# Antibody substitutions at a helix-and-loop site on GpW

The target is the GpW protein of Syntrophus gentianae, or possibly one domain of it.

Target sequence: MAYSETDLSNLEAAIIALATGSRKVRVAMGDKIVEFSDTDLDKLKSLRRDMMAELPGTANQRYFLTTTGKGL

The binder is an antibody Fv with heavy and light variable domains.

Starting design: VH: QVQLQQSGPGLVKPSQTLSLTCTVAGGSISSSGYYWSWIRQPAGKGLEWIGRIYYDGDTNYNPSLKSRVTISVDTSKNQFSLRLSSVTAEDTAVYYCAREPIGENVPSLEMGVWGKGTTVTVSS VL: AIRMTQSPSSLSASVGDRVTITCQASQDIFIILNWYQQKPGKAPKLLIYVARRLATGVPSRFSGSGFGTDFTFTISSLQPEDIATYYCQQIDRGRWTFGQGTKLEIK

In silico complex, binder last:
Amino acid sequence: MAYSETDLSNLEAAIIALATGSRKVRVAMGDKIVEFSDTDLDKLKSLRRDMMAELPGTANQRYFLTTTGKGL
Amino acid sequence: QVQLQQSGPGLVKPSQTLSLTCTVAGGSISSSGYYWSWIRQPAGKGLEWIGRIYYDGDTNYNPSLKSRVTISVDTSKNQFSLRLSSVTAEDTAVYYCAREPIGENVPSLEMGVWGKGTTVTVSS
Amino acid sequence: AIRMTQSPSSLSASVGDRVTITCQASQDIFIILNWYQQKPGKAPKLLIYVARRLATGVPSRFSGSGFGTDFTFTISSLQPEDIATYYCQQIDRGRWTFGQGTKLEIK
């Protein structure tokens, strides 16, 4: 029901995997494993935005920081 | 360290099939972490993705080219290949092969392994 | 189909200058955007992946930022060896789309 920071991280990894060519991904969300296909990619992007709106505001900041030599 | 070695003819006549091969050296094409891709670039122009193959034979093609494109893999020779049928002068370009990391492996893998390119001219 | 609009198409700058190139996607691509450098006669070289991470061996003067539709590539202090054409690239369900390129020259 409520989403965690771990759920957001798992979803973001799934979005990257599907966008870069995985046909399907299995995602841990809470205590369940849910399977998504590449046809779900836009739905997952929408879900990510919904999760961002529900979580404390730290998630947005991680994409506005410049890359450093440490973040490989 | 992985290198991609391209081979194939640099001159092709119109209406014929362009055929190029990319050999993986210093690593295995049978890797679950990568796709194997073809990209082309006409002289003085931008890059156009042609398609890709997984080592099990699964492919994705650029929709604008898919009716003329076949990408194949031969794991026993550590090679993948491009065939582009019914070529015209508009298919004249430098053709690159590349190793494409898959999704969650992107942050942890060597990125940007490209062949040196093969100049292909389509001319009578 | 996702379109990538890269700006500017060309630019000239002096050694030591800060250089900024932008790329805009026609729809939300999250952070799935890469930046490549291509020198004349050479294959493209990956510099930045997933909007902001440096590829192995890439100097720290290169950086990237952005998410969603608007992305920025920066060279903090331009060097003579940075003469090249730069491309952004997005990936959507395994399909690659490149920006038009930015030709960078040094005055």
């Amino acid at each position: 029901m409520a989403y965690s920071e771990t759920d957001l991280s798992n979803l973001e990894a799934a979005i990257i995997a599907l966008a870069t060519g995985s046909r399907k991904v299995r995602v841990a969300m809470g205590d369940k494993i849910v399977e998504f296909s590449d046809t779900d990619l836009d739905k997952l992007k929408s879900l990510r935005r919904d999760m961002m709106a529900e979580l404390p505001g730290t998630a947005n900041q991680r994409y506005f920081l410049t890359t450093t030599g440490k973040g490989l | 360290q992985v290198q991609l070695q391209q081979s194939g003819p640099g001159l092709v006549k119109p209406s014929q099939t362009l055929s190029l091969t990319c050999t993986v050296a210093g690593g295995s094409i049978s890797s679950s972490g990568y796709y194997w891709s073809w990209i082309r670039q006409p002289a003085g122009k931008g890059l156009e993705w042609i398609g890709r193959i997984y080592y099990d034979g699964d492919t994705n093609y650029n929709p604008s080219l898919k009716s003329r494109v076949t990408i194949s893999v031969d794991t026993s020779k550590n090679q993948f290949s491009l065939r582009l049928s019914s070529v015209t002068a508009e298919d004249t370009a430098v053709y690159y092969c590349a190793r494409e990391p898959i999704g969650e492996n992107v942050p942890s893998l060597e990125m940007g392994v490209w062949g040196k390119g093969t100049t292909v001219t389509v001319s009578s | 189909a996702i379109r990538m609009t890269q700006s500017p198409s060309s630019l000239s700058a002096s050694v030591g200058d800060r250089v900024t190139i932008t790329c805009q996607a026609s729809q939300d691509i999250f952070i799935i955007l890469n930046w490549y450098q291509q020198k004349p006669g050479k294959a493209p070289k990956l510099l930045i992946y997933v909007a902001r991470r440096l590829a192995t061996g890439v100097p720290s003067r290169f950086s990237g930022s952005g998410f969603g539709t608007d992305f920025t590539f920066t060279i903090s202090s331009l060097q003579p060896e940075d003469i090249a054409t730069y491309y952004c690239q997005q990936i959507d369900r395994g399909r690659w789309t490149f920006g038009q390129g930015t030709k960078l020259e040094i005055k």

The site combines helical residues of GpW, including E12, I15 through T20, D38, L41, D42, K45, R48 and R49, with loops spanning G21 to R23 and Y63 to L65. Numbering runs sequentially along each chain and follows no antibody scheme. Antibody residues are labelled heavy or light, and unlabelled residues belong to the target.

Every structure and binding outcome here is a prediction from a modelled interface, not a measurement. Each variant is built on the running best, initially the starting design, and compared with it.

## CDR-L1 and the target helices

The first variant substitutes F to L at light position 30, where the phenylalanine lies against E12, I15, I16, R48 and Y63. Predicted affinity is much lower. The model cannot place the variant reliably, so its contacts are unknown. Leucine is still hydrophobic, but it probably cannot cover this patch as a broad, flat ring does.

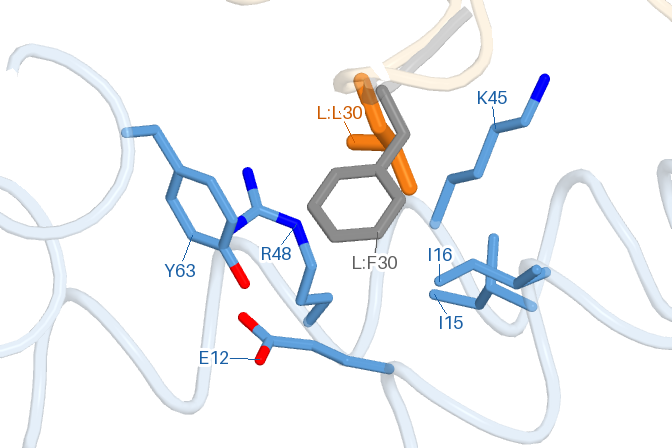
Light F to L at position 30, laid onto the earlier pose near E12, I15, I16, R48 and Y63, with the old side chain gray, the new one orange and target residues blue. Dashes in these pictures mark polar contacts in a single prediction; the text follows the consensus of the predictions, so the two can differ.

Variant 2 combines F to H at light position 30, on the same patch, with I to Q at light position 91, which rests on T20. The pair is predicted to diminish binding sharply. No dependable binding geometry emerges. Both substitutions make a nonpolar contact more polar, a plausible cost, but their effects cannot be separated.

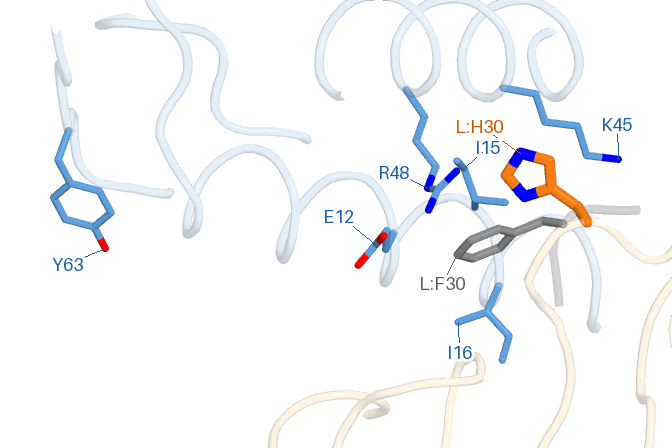
Light F to H at position 30, with E12, I15, I16, K45, R48 and Y63.

Variant 3 carries T to H at heavy position 59, which only grazes R23, and I to Q at light position 32, which sits against I16 and A19. By the model, it is far less likely to bind. Its placement is uncertain. An amide would be a poor match for those two nonpolar side chains, although the heavy-chain substitution may also contribute.

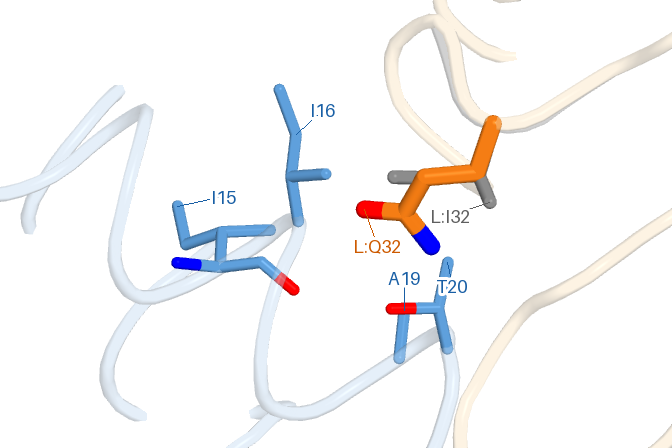
Light I to Q at position 32, laid onto the earlier pose beside I15, I16, A19 and T20.

In variant 4, the substitution is I to N at light position 29, a residue in marginal contact with K45. This is computed to be strongly unfavorable. The complex is again poorly defined, and so small a contact does not explain the loss. The isoleucine may support CDR-L1 from within, positioning its neighbors for the target.

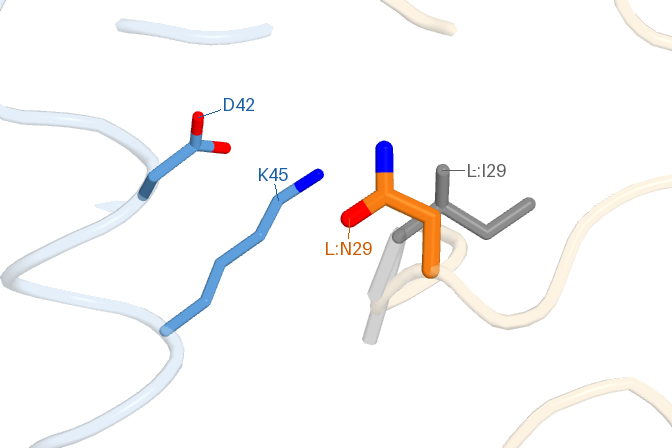
Light I to N at position 29, near D42 and K45.

## CDR-L3 beside A19

Variant 5 substitutes G to Y at light position 94, where the glycine forms a backbone-to-backbone hydrogen bond with A19. Predicted affinity falls steeply. The model settles on no clear arrangement. Tyrosine may be hard to accommodate where the two backbones approach closely, though this need not apply to every side chain.

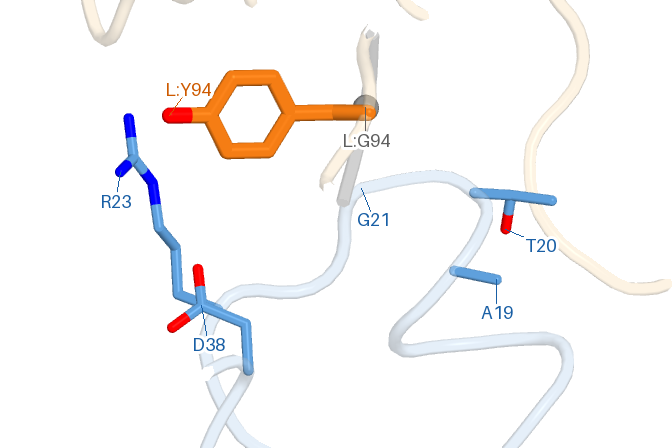
Light G to Y at position 94, laid onto the earlier pose near A19, T20, G21, R23 and D38.

Variant 6 substitutes R to G at light position 93. The arginine also bonds to A19 through the backbone, and it lies against D38 and L41. The substitution is predicted to diminish binding greatly. No trustworthy structure results. Glycine could in principle keep the backbone bond, so the likely costs are lost packing, lost positive charge near acidic D38, and a floppier loop. The starting design remains the running best.

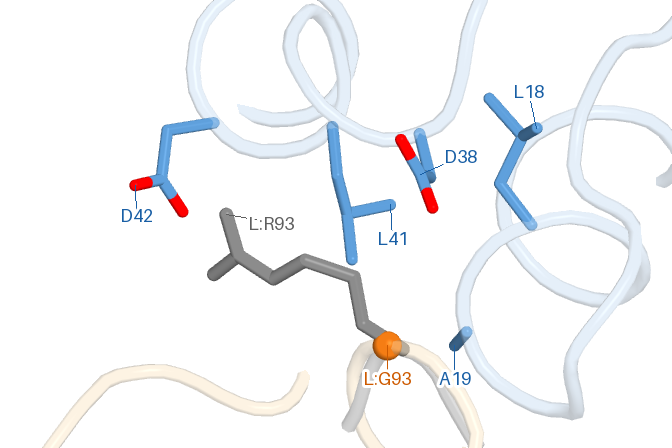
Light R to G at position 93, laid onto the earlier pose with L18, A19, D38, L41 and D42.

## Heavy-chain loops at T20 and G21

Variant 7 introduces G to F at heavy position 103 in CDR-H3, where the glycine backbone hydrogen-bonds to T20. The substitution is predicted to boost binding, and this variant becomes the running best. The phenylalanine makes only faint contact with T20 in this structure, so the contacts do not explain the gain. Replacing glycine may restrict the loop to useful shapes.

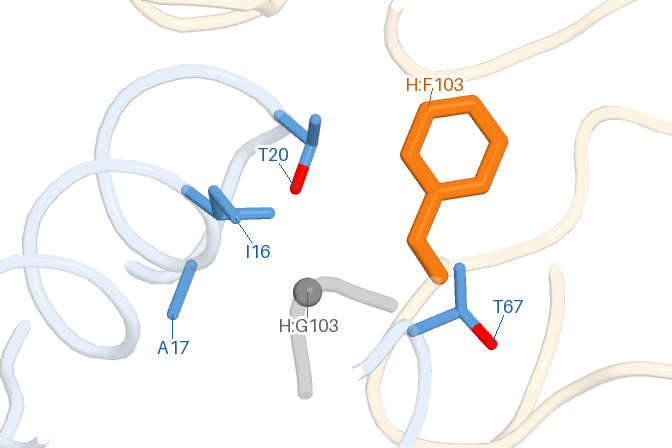
Heavy G to F at position 103, with I16, A17, T20 and T67.

Variant 8 pairs Y to F at heavy position 35 with F to L at light position 30. The tyrosine hydrogen-bonds to the G21 backbone, while the phenylalanine now covers E12, I15, I16 and R48. Predicted affinity is far lower. The model finds no reliable placement. The leucine caused a large loss on its own in the first variant and could account for this one, leaving the role of the tyrosine hydroxyl unresolved.

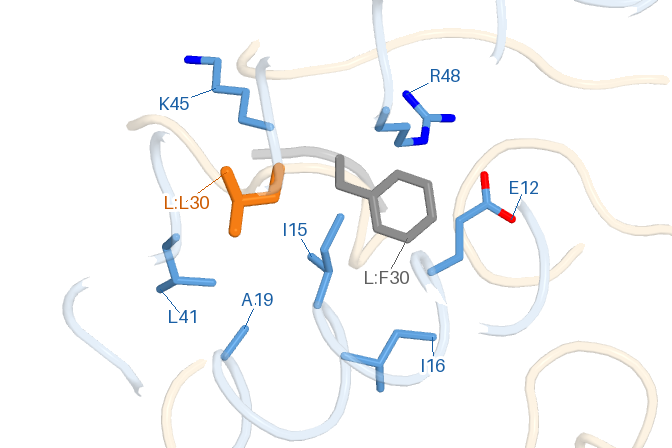
Light F to L at position 30, among E12, I15, I16, A19, L41, K45 and R48.

## Light-chain contacts at F64 and A19

Variant 9 substitutes I to V at light position 31, which contacts F64 in the running best. This is computed to be unfavorable. The antibody shifts, and the valine meets Y63, as do light F30 and light F67. These added contacts do not translate into a gain, perhaps because the shorter side chain fills the space beside the aromatic loop less well.

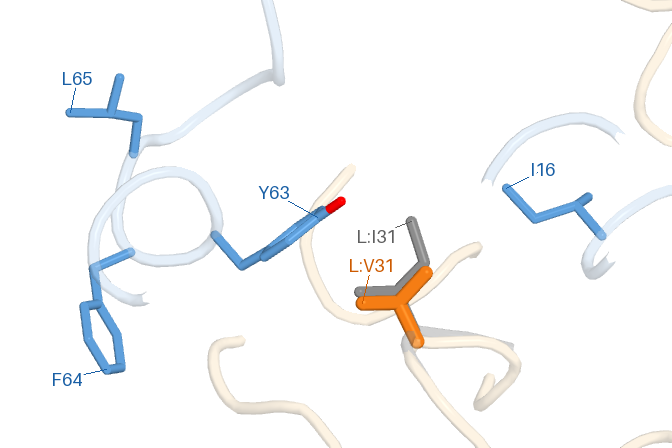
Light I to V at position 31, with I16, Y63, F64 and L65.

Variant 10 has G to H at light position 94, the glycine that bonds to the A19 backbone. Predicted affinity is essentially unchanged, and the substitution is not kept. The histidine loses that bond and only brushes D38. As the antibody repositions, light D28 loses its hydrogen bond to K45 and light R93 leaves D38. Meanwhile, heavy Y54 packs against R23, heavy D56 forms a salt bridge with it, and heavy I102 reaches A17. These gains seem to offset the losses, so glycine is not strictly required here.

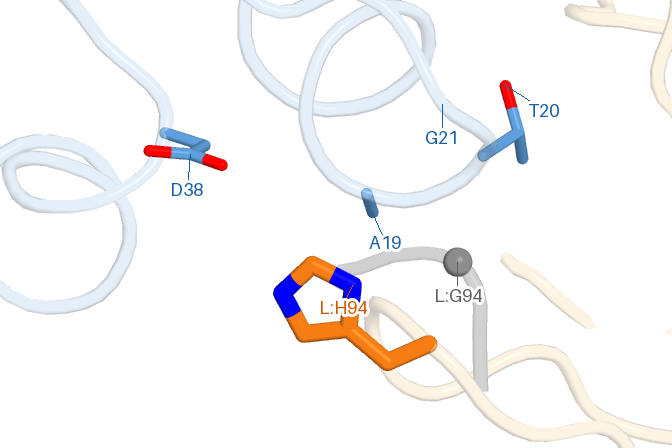
Light G to H at position 94, near A19, T20, G21 and D38.

Variant 11 substitutes V to M at light position 50 in CDR-L2, where the valine rests against F64. The model rates it more likely to bind, making it the running best. The methionine touches I16 and T20 only lightly, but the complex adjusts so that light F30 and light I31 both meet Y63, while light R93 gives up a salt bridge with D42. The benefit may come from this reseating more than from the methionine's own contacts.

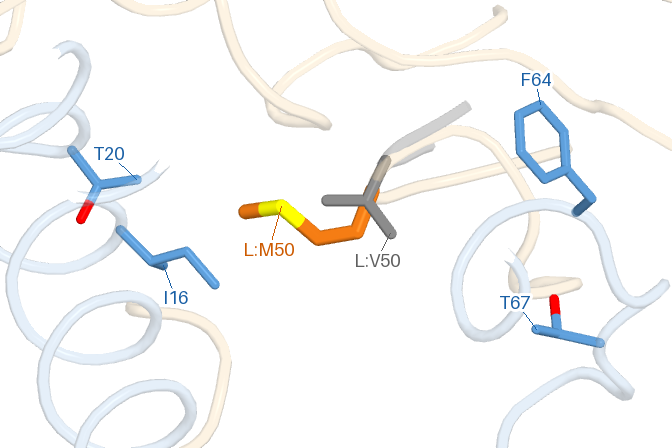
Light V to M at position 50, with I16, T20, F64 and T67.

## CDR-H3 and CDR-L1 around I16 and T20

Variant 12 combines E to Q at heavy position 100, which has no stable target contact, with I to V at light position 32, which touches I15, I16 and A19. Predicted affinity is higher, and both substitutions enter the running best. The valine keeps I16 and A19, and the glutamine just reaches T20. In the shifted complex, heavy Y35 hydrogen-bonds to G21 and packs against it alongside heavy I102. Hydrogen bonds from heavy R52 to T20 and heavy T59 to R23 disappear. A smaller nonpolar side chain or the removal of a charge could improve the fit, but neither is tested alone.

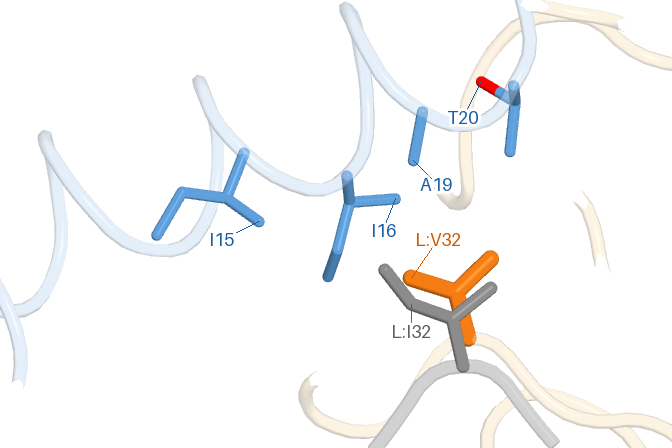
Light I to V at position 32, beside I15, I16, A19 and T20.

Variant 13 carries I to L at heavy position 102 and I to N at light position 31. The heavy isoleucine bonds to T20 through its backbone and covers G21 and S22, while the light one contacts I16 and Y63. Together they are computed to be highly unfavorable. The leucine retains only G21, and the asparagine scarcely reaches I16. Light V32 loses A19 and light R52 loses Y63. New contacts from heavy R52 to G21 and heavy T59 to R23 apparently cannot compensate for the thinner packing, and either substitution could be responsible.

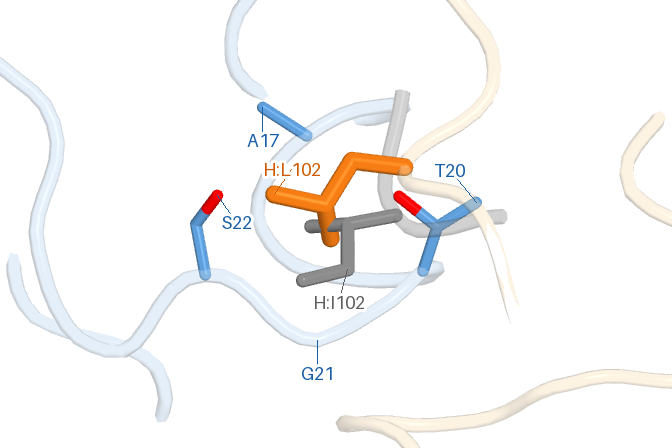
Heavy I to L at position 102, with A17, T20, G21 and S22.

Variant 14 substitutes F to Y at light position 30, which spans E12, I15, I16, R48 and Y63, and G to P at light position 94, the backbone partner of A19. This variant is much less likely to bind, by the model. The tyrosine keeps the helical contacts and adds a hydrogen bond to E12, but loses Y63. The proline makes no lasting contact, light F67 leaves F64, and heavy I102 gains packing on T20. Proline lacks a backbone NH and constrains the loop, so the loss cannot be assigned to the tyrosine alone.

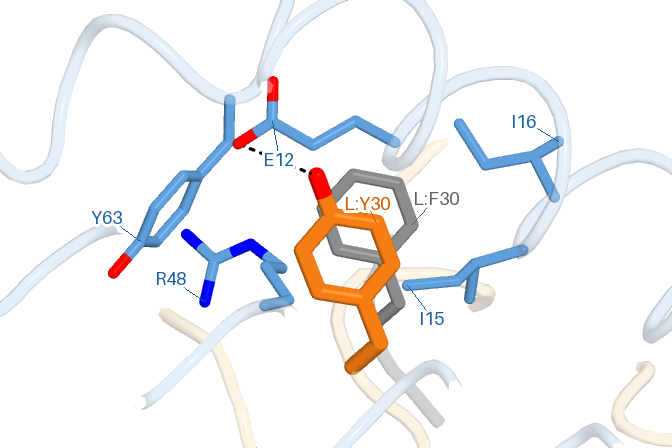
Light F to Y at position 30, with E12, I15, I16, R48 and Y63.

Variant 15 joins Q to R at light position 27, which lightly touches D42, with F to Q at light position 30, on its usual patch. A large drop in affinity is predicted. The arginine still only skims D42. The new glutamine exchanges the whole patch for K45, the antibody moves, and light F67 loses F64. Removal of the ring is the likelier cause, although the two substitutions are not separated.

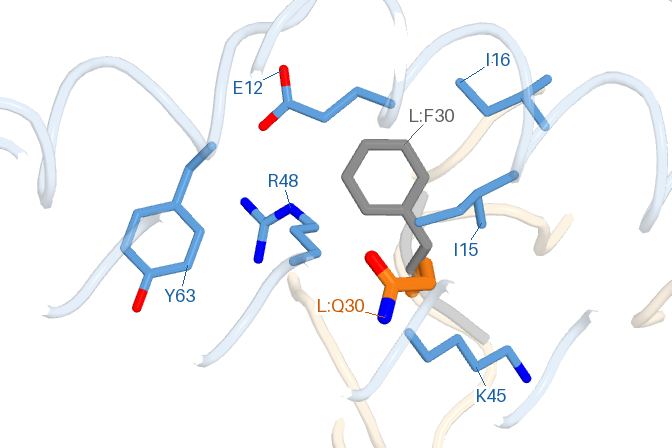
Light F to Q at position 30, among E12, I15, I16, K45, R48 and Y63.

## Polar contacts at A19 and G21

Variant 16 substitutes R to Y at light position 93, where the arginine bonds to the A19 backbone and lies against D38 and L41. The substitution is predicted to diminish binding. The tyrosine packs against L41 and D42 and hydrogen-bonds to D42, including its backbone, but loses A19 and D38. Elsewhere, heavy Y54 meets R23 and light D92 forms a salt bridge with K45. The original backbone pairing and positive charge appear to be worth more than these additions.

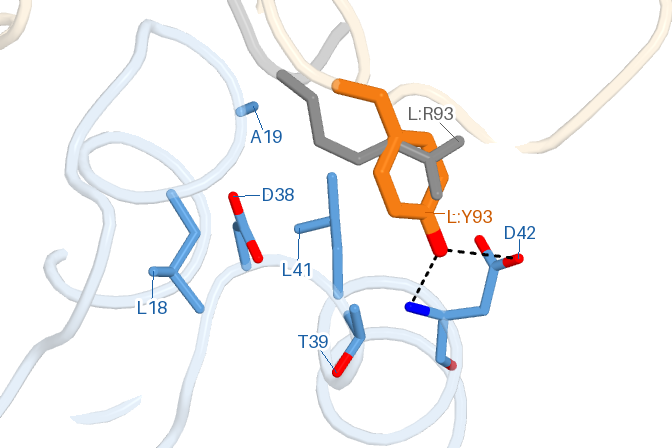
Light R to Y at position 93, with L18, A19, D38, T39, L41 and D42.

Variant 17 makes the single substitution Y to F at heavy position 35, whose tyrosine packs against G21 and hydrogen-bonds to its backbone. Predicted affinity stays about level, and the tyrosine is retained. The phenylalanine preserves the packing without the bond, and light R52 loses Y63. The hydroxyl thus seems to add little, consistent with the leucine driving the loss in variant 8.

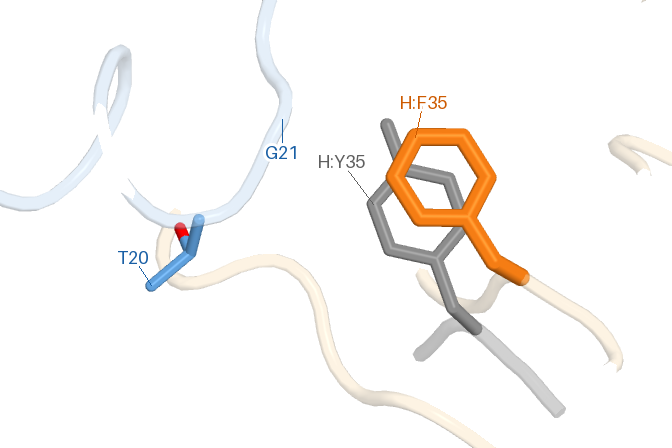
Heavy Y to F at position 35, beside T20 and G21.

## The interface as a whole

The best design is variant 12, with predicted affinity far above that of the start and a confidently modelled interface. It carries E to Q at heavy position 100, G to F at heavy position 103, I to V at light position 32 and V to M at light position 50.

Final design: VH: QVQLQQSGPGLVKPSQTLSLTCTVAGGSISSSGYYWSWIRQPAGKGLEWIGRIYYDGDTNYNPSLKSRVTISVDTSKNQFSLRLSSVTAEDTAVYYCARQPIFENVPSLEMGVWGKGTTVTVSS VL: AIRMTQSPSSLSASVGDRVTITCQASQDIFIVLNWYQQKPGKAPKLLIYMARRLATGVPSRFSGSGFGTDFTFTISSLQPEDIATYYCQQIDRGRWTFGQGTKLEIK

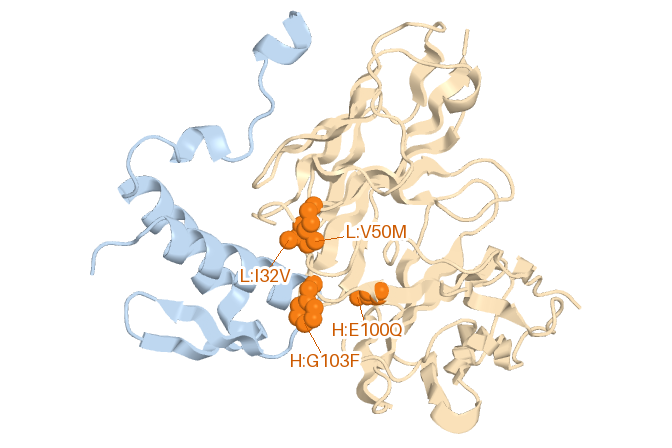
The whole final complex, with the target pale blue, the binder pale orange and side chains that differ from the start as orange spheres.

The predictions favor nonpolar coverage of I15, I16 and A19, extending to Y63 and F64. Phenylalanine at light position 30 is central, as every variant replacing it has much lower predicted affinity. Around it, the model favors isoleucine at light positions 29 and 31, a compact nonpolar residue at light position 32, and methionine at light position 50, which packs on I16 in the final complex.

Near T20 and G21, the favored arrangement combines close packing with backbone hydrogen bonds. Heavy I102 and heavy F103 both bond to T20, the latter also resting on A17, and either tyrosine or phenylalanine serves at heavy position 35. Light R93 and light G94 pair with the A19 backbone, with arginine preferred to both replacements tried. Salt bridges from heavy D58 to R23 and light D28 to R49 flank the site, although neither is tested directly.

The predictions argue against polar residues at the nonpolar CDR-L1 positions and against tyrosine at light position 94, with proline there also suspect. They also disfavor trading established packing or backbone pairing for extra side-chain hydrogen bonds, which do not by themselves raise predicted affinity for this target.